Reading an antibody interface on a DUF4404 protein

The starting design is an antibody Fv set against a helical surface of a DUF4404 domain-containing protein from Thalassospira. All structures and outcomes here are computed predictions, and none comes from an experiment.

Target sequence: MSNLDELIRAAKASFIEIDAAYQSADINEKLVMAETRNKAADQLITLQAKRLIQNASVITDADIAEMKNLKDRIDDAAQIQTALLQFVGLLVKFVG

Starting design: VH: QVQLQQSGAELVRPGTSVKISCKASGYTVTSYEIGWVKQRPGHGLEWIGDIIMGLGLVNYNEKFKGKATLTADTSSSTAYMQLSSLTSEDSAVYFCATDMLRPKYWGQGTTLTVSS VL: DIQMTQSSSSFSVSLGDRTTITCKASEDIGKLVAWFQQKPGNAPRLLISGASRLETGVPSRFSGSGSGKDYTLSITSLQTEDVATYYCQQFVFDEETFGGGTKLEIK

Folding the sequences together gives this model.
């Protein structure tokens, strides 16, 4: 399993938990986080597409571990926003 | 919010081709996946392939390569599936479905009947 | 390709019973599995994602569990509206596959 494949698995697992927490937030909190959540969703789709077109980006074991850890810290709205920002920040270097 | 509207039922002759459309509305993201699923009576759900709207990248189930061709018109948010060289085995209900990870939103289905 | 196997094609069950439907993956899928309900004439309905995450609007009598290769959908206190076919689906990568389906029928 390539590091790209491992990052995709980690990203999907973490995004499911982050998005579930986001969907359970109140409407005002969701409005504040919606743009970041939608950016994260776009990044994940683009990351999966890289399996089809082969990208030369270097993905490290540290990147994979960081992605896996995002889902472990989501108990309130501030943690949801932090997890979304960290998700987006991690993937920017691979998919923008 | 997100809605998928498919084109209507088709009755066609063997050996011909058909093109089924799936129009998406209510999305706010720039890229999203449209997947296509075949369902014959007694055969459950078979994944045909996905197209990434906005990027135009396609991934096919190997079983359907050469049978199905997925395209999209990004400006109208419409995905298309063309099925070629039709046989009775292609008679089925075809669904389009979308969400970023797993198919949460589904079209209503398009019934295709291939009959001589 | 990751294959999903539902070993039982149908069950006859009584109203109010607890029922479990199983799904086995050909390799470890890390809980990247969804469960769907389909009634005749309708599109499938997403019930569970991520092995255990109940989708909004799905009754709490539905639950999911599992890890590795082995996953279950459970229905407690079965109701008449639960008569349907249930499918599992893996979404590890862009090659999504469904199990063969399990049809629930009321005795």
């Amino acid at each position: 399993m390539s590091n790209l494949d491992e990052l995709i698995r980690a990203a999907k697992a973490s995004f499911i938990e982050i998005d579930a927490a986001y969907q359970s937030a109140d409407i005002n909190e969701k409005l504040v986080m919606a743009e970041t959540r939608n950016k994260a969703a776009d990044q994940l789709i683009t990351l999966q597409a890289k399996r089809l077109i082969q990208n030369a980006s270097v993905i490290t074991d540290a990147d994979i571990a960081e992605m896996k850890n995002l889902k472990d810290r989501i108990d309130d709205a501030a943690q949801i926003q932090t997890a979304l920002l960290q998700f987006v920040g991690l993937l920017v270097k691979f998919v923008g | 919010q997100v809605q998928l509207q498919q084109s209507g039922a088709e009755l066609v002759r063997p050996g011909t081709s058909v093109k089924i459309s799936c129009k998406a509305s209510g999305y706010t993201v720039t890229s999203y996946e449209i997947g296509w699923v075949k369902q014959r009576p007694g055969h459950g759900l078979e994944w045909i392939g996905d197209i990434i709207m906005g990027l135009g990248l396609v991934n096919y189930n190997e079983k359907f390569k050469g049978k199905a061709t997925l395209t999209a018109d990004t400006s109208s948010s419409t995905a298309y599936m063309q099925l070629s060289s039709l046989t009775s085995e292609d008679s089925a209900v075809y669904f389009c479905a979308t969400d970023m990870l797993r198919p949460k939103y589904w079209g209503q289905g398009t019934t295709l009947t291939v009959s001589s | 390709d990751i294959q999903m196997t539902q070993s039982s094609s149908s069950f006859s069950v009584s109203l109010g019973d607890r029922t479990t439907i199983t799904c086995k993956a050909s390799e470890d899928i890390g809980k990247l599995v969804a469960w769907f309900q389909q009634k005749p004439g309708n599109a499938p309905r997403l019930l569970i994602s991520g092995a255990s995450r109940l989708e909004t609007g799905v009754p709490s009598r539905f639950s999911g569990s599992g890890s590795g290769k082995d996953y279950t959908l459970s229905i407690t206190s079965l109701q008449t509206e639960d008569v349907a076919t249930y499918y599992c689906q893996q979404f590890v990568f862009d090659e999504e596959t469904f199990g063969g389906g399990t049809k629930l029928e009321i005795k």

Binder residues are marked HC or LC, for heavy or light chain, and numbered sequentially along each chain. Unmarked residues belong to the target. At the outset, CDR-H1 hydrogen-bonds to Asn38, Asp42 and Gln48, CDR-H2 lies along Ile45 to Ile53, and CDR-H3 reaches Phe15, Ile16 and Leu44. The light chain covers Asp5 to Ala20 and also reaches Gln48 and Arg51. Each round is compared with the running best, initially this design.

Round 1 combines HC E33V with LC I29W. HC Glu33 hydrogen-bonds to Gln48, while LC Ile29 grazes Arg9. The predicted loss is large, and no reliable pose emerges. Valine cannot make that bond and tryptophan may crowd its loop, but the two effects cannot be separated.

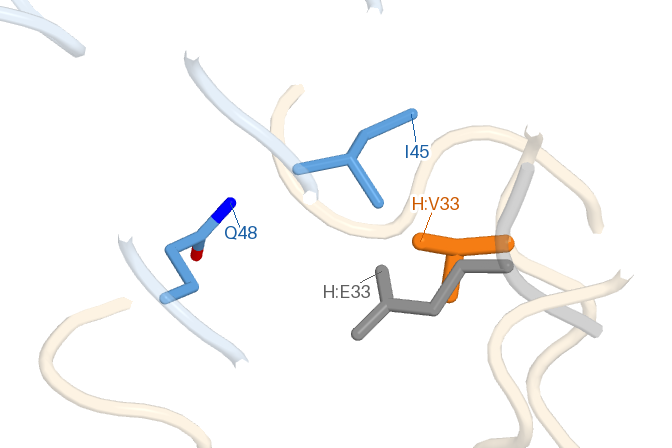
HC E33V near Ile45 and Gln48, with the old side chain gray, the new one orange and target residues blue. Only one of the repeated predictions is pictured each time, with dashes for its possible hydrogen bonds; some don't hold up in repeat predictions, and the text doesn't count them.

Round 2 tests HC L55Y/N59A in CDR-H2, where HC Leu55 brushes Thr46 and Ala49 and HC Asn59 rests on Leu52. Predicted binding is essentially unchanged. The tyrosine packs against both neighbors and hydrogen-bonds to Thr46, but the alanine hardly reaches Leu52 and HC Ser31 loses its bond to Asp42. Gains and losses may cancel.

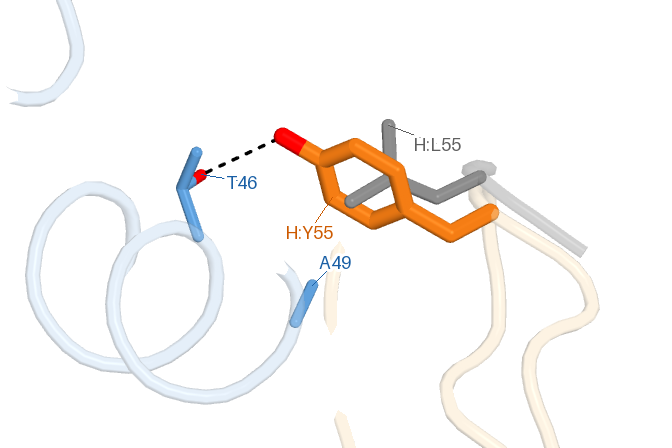
HC L55Y beside Thr46 and Ala49.

Round 3 pairs HC L101N with LC G30L. HC Leu101 nestles among Lys12, Phe15, Ile16 and Leu44, and LC Gly30 skims Arg9. The variant is a poorer predicted binder. The new leucine leans on Arg9, but the asparagine makes only faint contact. A polar amide probably suits this greasy patch badly.

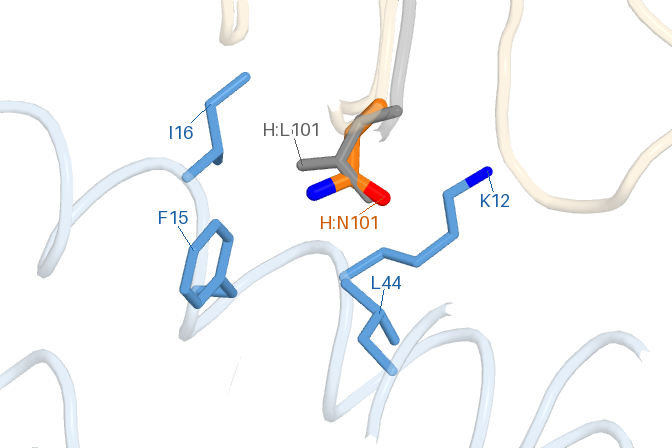
HC L101N among Lys12, Phe15, Ile16 and Leu44.

Round 4 makes LC V92I/F93P in CDR-L3. Both original residues touch Arg9 and hydrogen-bond to Lys12 through the backbone, and LC Phe93 also contacts Asp5, Ile8 and Arg51. The pair is predicted to impair binding. The isoleucine keeps Arg9 and the proline keeps Ile8, but neither bonds to Lys12. Proline restricts the backbone and may distort the loop.

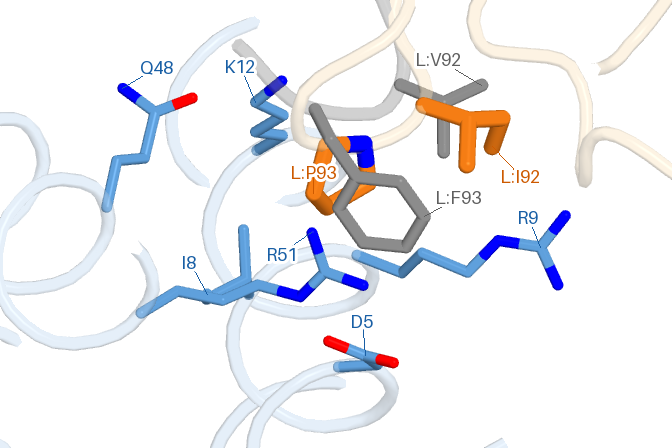
LC V92I/F93P with Asp5, Ile8, Arg9, Lys12 and Arg51.

Round 5 brings in HC V29F and LC L32Y. HC Val29 sits against Asn38, and LC Leu32, in CDR-L1, against Arg9, Lys12 and Ala13. This design is expected to be a much weaker binder. It has no dependable pose, so crowding by either ring is only a guess.

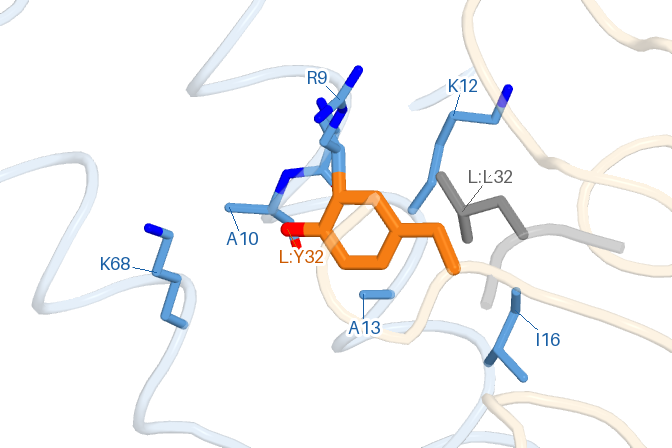
LC L32Y near Arg9, Lys12, Ala13 and Ile16.

Round 6 tries LC L32G/S49T, changing the same leucine and a framework serine that just reaches Ile16. A large predicted loss follows. The pose shifts, the glycine only skims Ile16, the threonine has no lasting contact, and CDR-H1 loses bonds to Asn38 and Asp42. Removing the leucine side chain may leave the complex poorly seated.

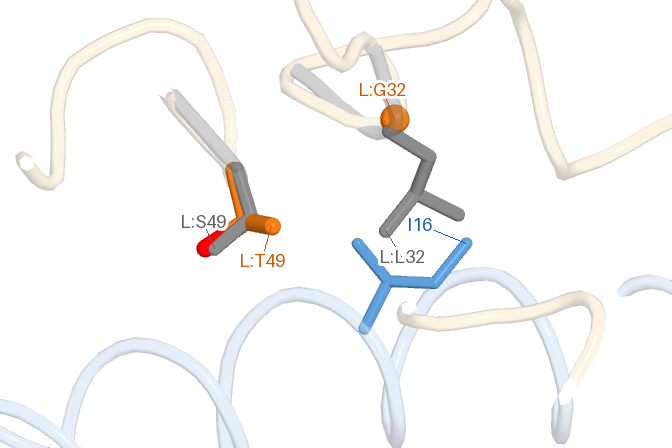
LC L32G/S49T near Ile16, with the old binder laid onto the new pose.

Round 7 is HC Y32H alone, at a CDR-H1 tyrosine with no stable target contact. Predicted binding stays about level. The histidine brushes Ile45 and HC Thr28 loses its bond to Asn38, apparently a minor exchange.

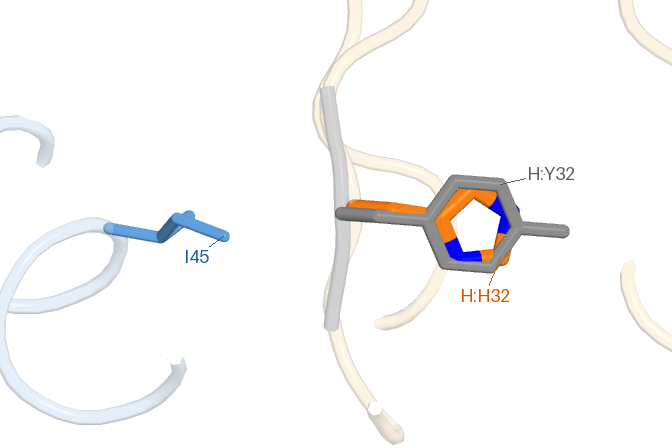
HC Y32H near Ile45.

Round 8 makes HC K104Y, at a CDR-H3 lysine that also lacks a steady partner. The prediction hardly moves. The tyrosine finds no partner either, and although CDR-H1 loses hydrogen bonds, this position seems to matter little.

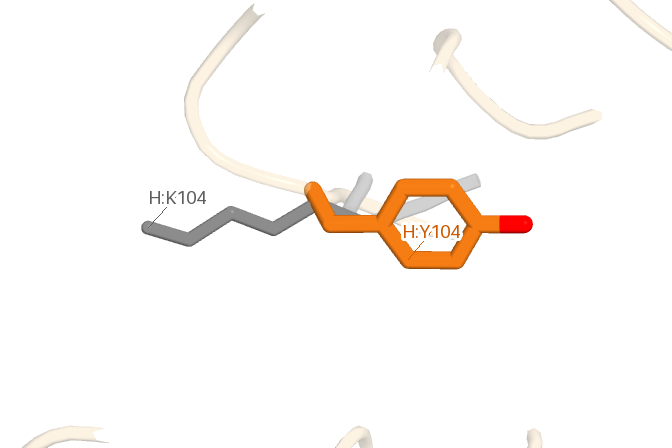
HC K104Y, with no target residue close enough to draw.

Round 9 joins HC L57I to LC F93S. HC Leu57 lies on Ala49 and Ile53, and LC Phe93 has the broad contacts described in round 4. The result is a predicted gain, and both substitutions enter the running best. The isoleucine meets Arg51, the serine has no steady contact, and HC Arg102 gains a salt bridge to Asp19. That bridge also appeared in round 4, so the contacts do not fully explain the gain, and neither substitution can take sole credit. The phenylalanine, however, looks dispensable.

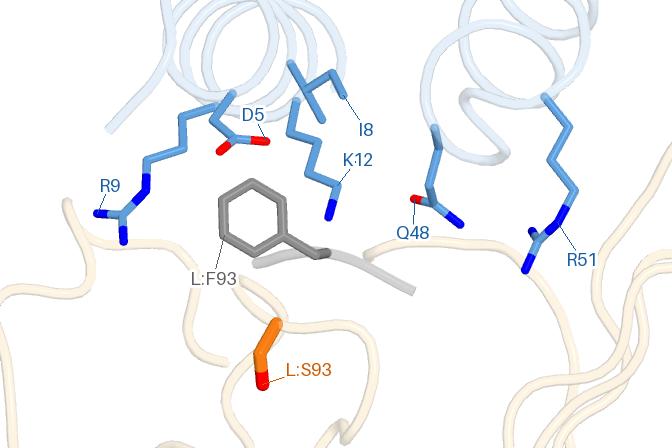
LC F93S with Asp5, Ile8, Arg9, Lys12 and Arg51.

Round 10 applies LC L32N/S49I. The leucine still rests on Arg9, Lys12 and Ala13, and the serine is at the edge of Ile16. The pair is predicted to diminish binding sharply, and no trustworthy pose is found. Asparagine approaches leucine in size but is polar, which may spoil the packing, though the isoleucine could also contribute.

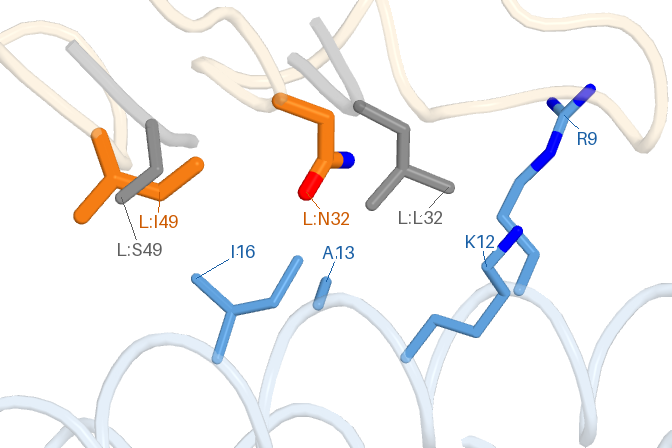
LC L32N/S49I near Arg9, Lys12, Ala13 and Ile16.

Round 11 tests LC L32F/E55Q, replacing that leucine and a CDR-L2 glutamate with no regular target contact. The variant is a far poorer predicted binder. Yet the phenylalanine keeps the leucine's partners and adds Ile16, while the glutamine stays clear of the target. The contacts do not account for this loss, and touching more residues need not mean fitting better.

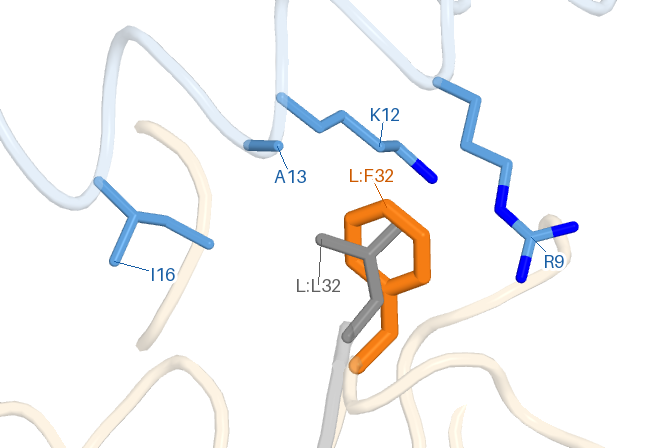
LC L32F against Arg9, Lys12, Ala13 and Ile16.

Round 12 makes LC L32Q/R53K. Besides the leucine on Arg9, Lys12 and Ala13, it changes a CDR-L2 arginine that lies over Ala20 and forms a salt bridge with Glu17. The predicted loss is again large, with no credible pose. Smaller, polar and aromatic replacements for LC Leu32 have all fared badly. Each came with another substitution, but the pattern suggests that both leucine's shape and its hydrophobicity matter.

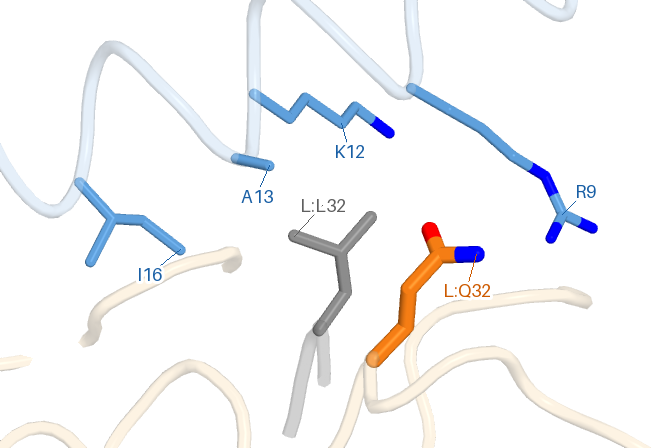
LC L32Q near Arg9, Lys12, Ala13 and Ile16, with the variant laid onto the earlier pose.

Round 13 returns to HC Y32H, in a running best where the tyrosine lightly touches Ile45. This time it is predicted to improve binding, and it is carried forward. The pose shifts, and the histidine packs against Asn38 and hydrogen-bonds to Asp42, while HC Thr28 and HC Val29 release Asn38. HC Leu101 picks up Phe15. The compact polar ring plausibly suits these polar neighbors, but since it was neutral in round 7, its benefit appears to depend on the round 9 substitutions.

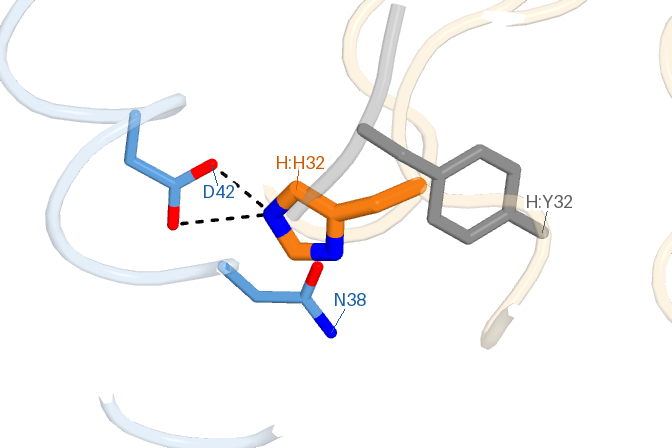
HC Y32H with Asn38 and Asp42, with the old binder laid onto the new pose.

Round 14 introduces LC G50F/V92W. LC Gly50 grazes Ile16, and the backbone of LC Val92 bonds to Lys12. The design is expected to be a much weaker binder. The phenylalanine meets Ile16 and Glu17, and the tryptophan meets Arg9 while keeping the backbone bond. However, CDR-H3 loses Phe15 and Ala20, so the added bulk may pry the heavy chain away.

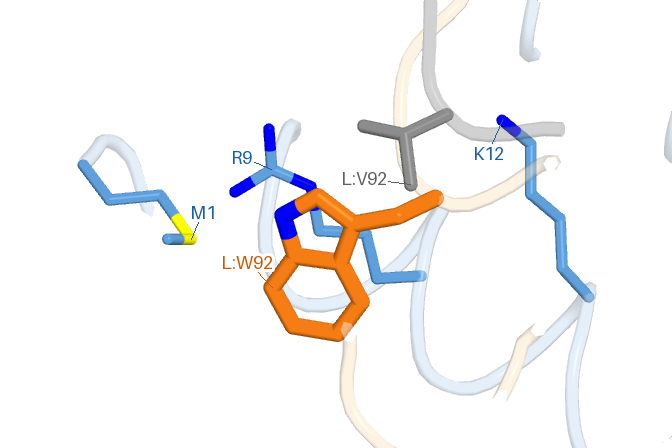
LC V92W near Met1, Arg9 and Lys12.

Round 15 combines HC R102K with LC T56S. HC Arg102 lies across Ile16 and Ala20 and pairs with Asp19, while LC Thr56 brushes Ser24. These conservative changes are predicted to impair binding severely. The pose moves, and neither new residue holds a contact. Lysine keeps the charge but lacks arginine's flat, multiply bonding guanidinium group, which may be what this site needs.

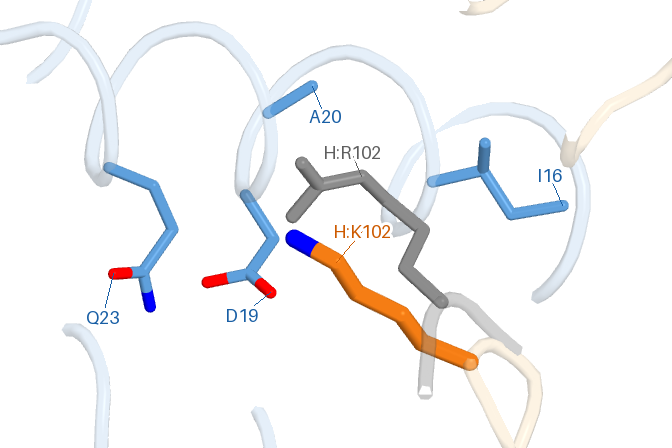
HC R102K near Ile16, Asp19, Ala20 and Gln23.

Round 16 makes HC L101V alone, at the leucine now touching Lys12, Phe15 and Ile16. The outcome is a predicted loss. Valine retains Lys12 and Ile16 but misses Phe15. Together with round 3, this suggests that the position needs leucine's reach as well as a nonpolar side chain.

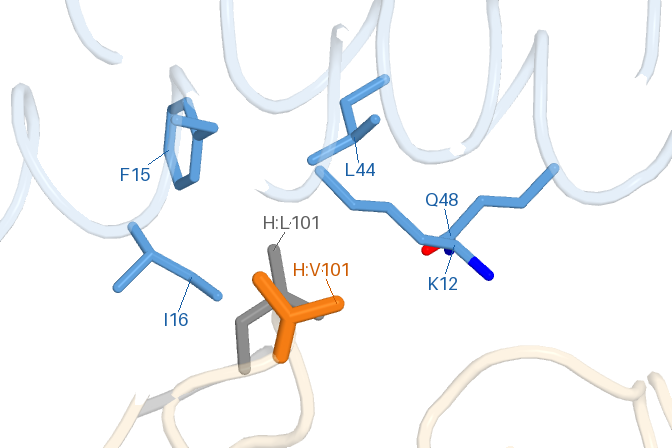
HC L101V among Lys12, Phe15, Ile16 and Leu44.

Round 17 tries LC D28V/R53K. The aspartate's backbone bonds to Arg9, and the arginine engages Glu17 and Ala20. The variant is a poorer predicted binder. Both new residues keep those contacts, so local bonding does not explain the result. The pose does shift, and HC Met100 loses Leu44, but the cause cannot be assigned to either substitution.

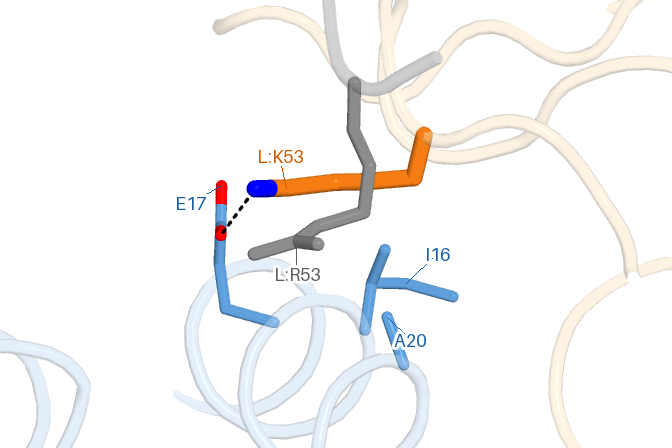
LC R53K with Ile16, Glu17 and Ala20.

Round 18 tests HC Y27L/R102S. HC Tyr27 rests on Ile27, and HC Arg102 holds Ile16, Asp19 and Ala20. The pair is predicted to diminish binding greatly. The pose changes and both positions lose touch with the target. As in round 15, losing the arginine is a likely cause, although the tyrosine may matter too.

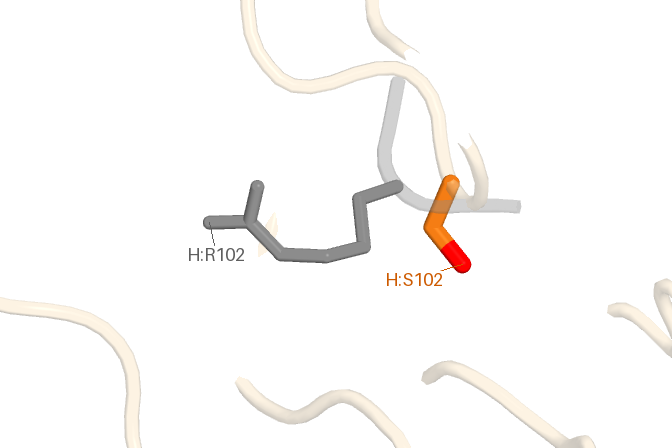
HC R102S, with the old binder laid onto the new pose and no target residue close enough to draw.

The best design overall comes from round 13 and carries HC Y32H/L57I and LC F93S. It is expected to be a far stronger binder than the starting design, and its interface is modelled with confidence.

Final design: VH: QVQLQQSGAELVRPGTSVKISCKASGYTVTSHEIGWVKQRPGHGLEWIGDIIMGLGIVNYNEKFKGKATLTADTSSSTAYMQLSSLTSEDSAVYFCATDMLRPKYWGQGTTLTVSS VL: DIQMTQSSSSFSVSLGDRTTITCKASEDIGKLVAWFQQKPGNAPRLLISGASRLETGVPSRFSGSGSGKDYTLSITSLQTEDVATYYCQQFVSDEETFGGGTKLEIK

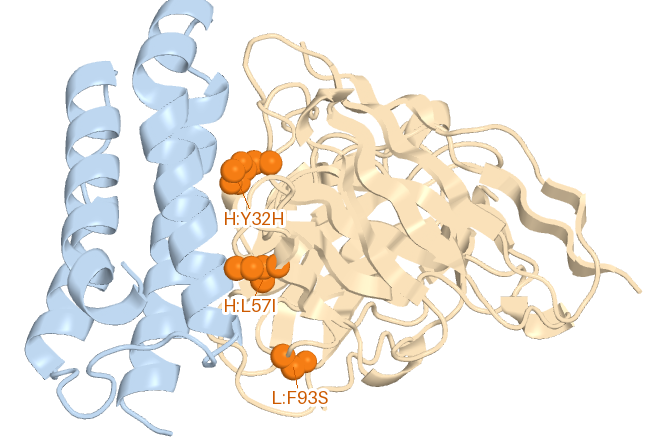
The whole final complex, with the target pale blue, the binder pale orange and side chains that differ from the start as orange spheres.

For this target, the predictions favor a nonpolar center with polar contacts around it. HC Leu101 covers Lys12, Phe15 and Ile16, beside HC Met100 on Phe15, Leu44 and Ile45, while LC Leu32 fits against Arg9, Lys12 and Ala13. Around them, the favored residues are arginine at HC 102 for Asp19, arginine at LC 53 for Glu17, and histidine at HC 32 for Asn38 and Asp42, the last in company with HC Ile57 and LC Ser93. HC Glu33 and HC Asp99 pair with Arg37, and CDR-L3 backbone bonds hold Lys12.

The predictions argue against replacing either central leucine, shortening HC Arg102 or exchanging it for lysine, putting proline at LC 93, and adding large rings at LC 50 and LC 92 together. Most of these cautions rest on paired substitutions, so the firmest single-position evidence is for HC Leu101 and HC His32.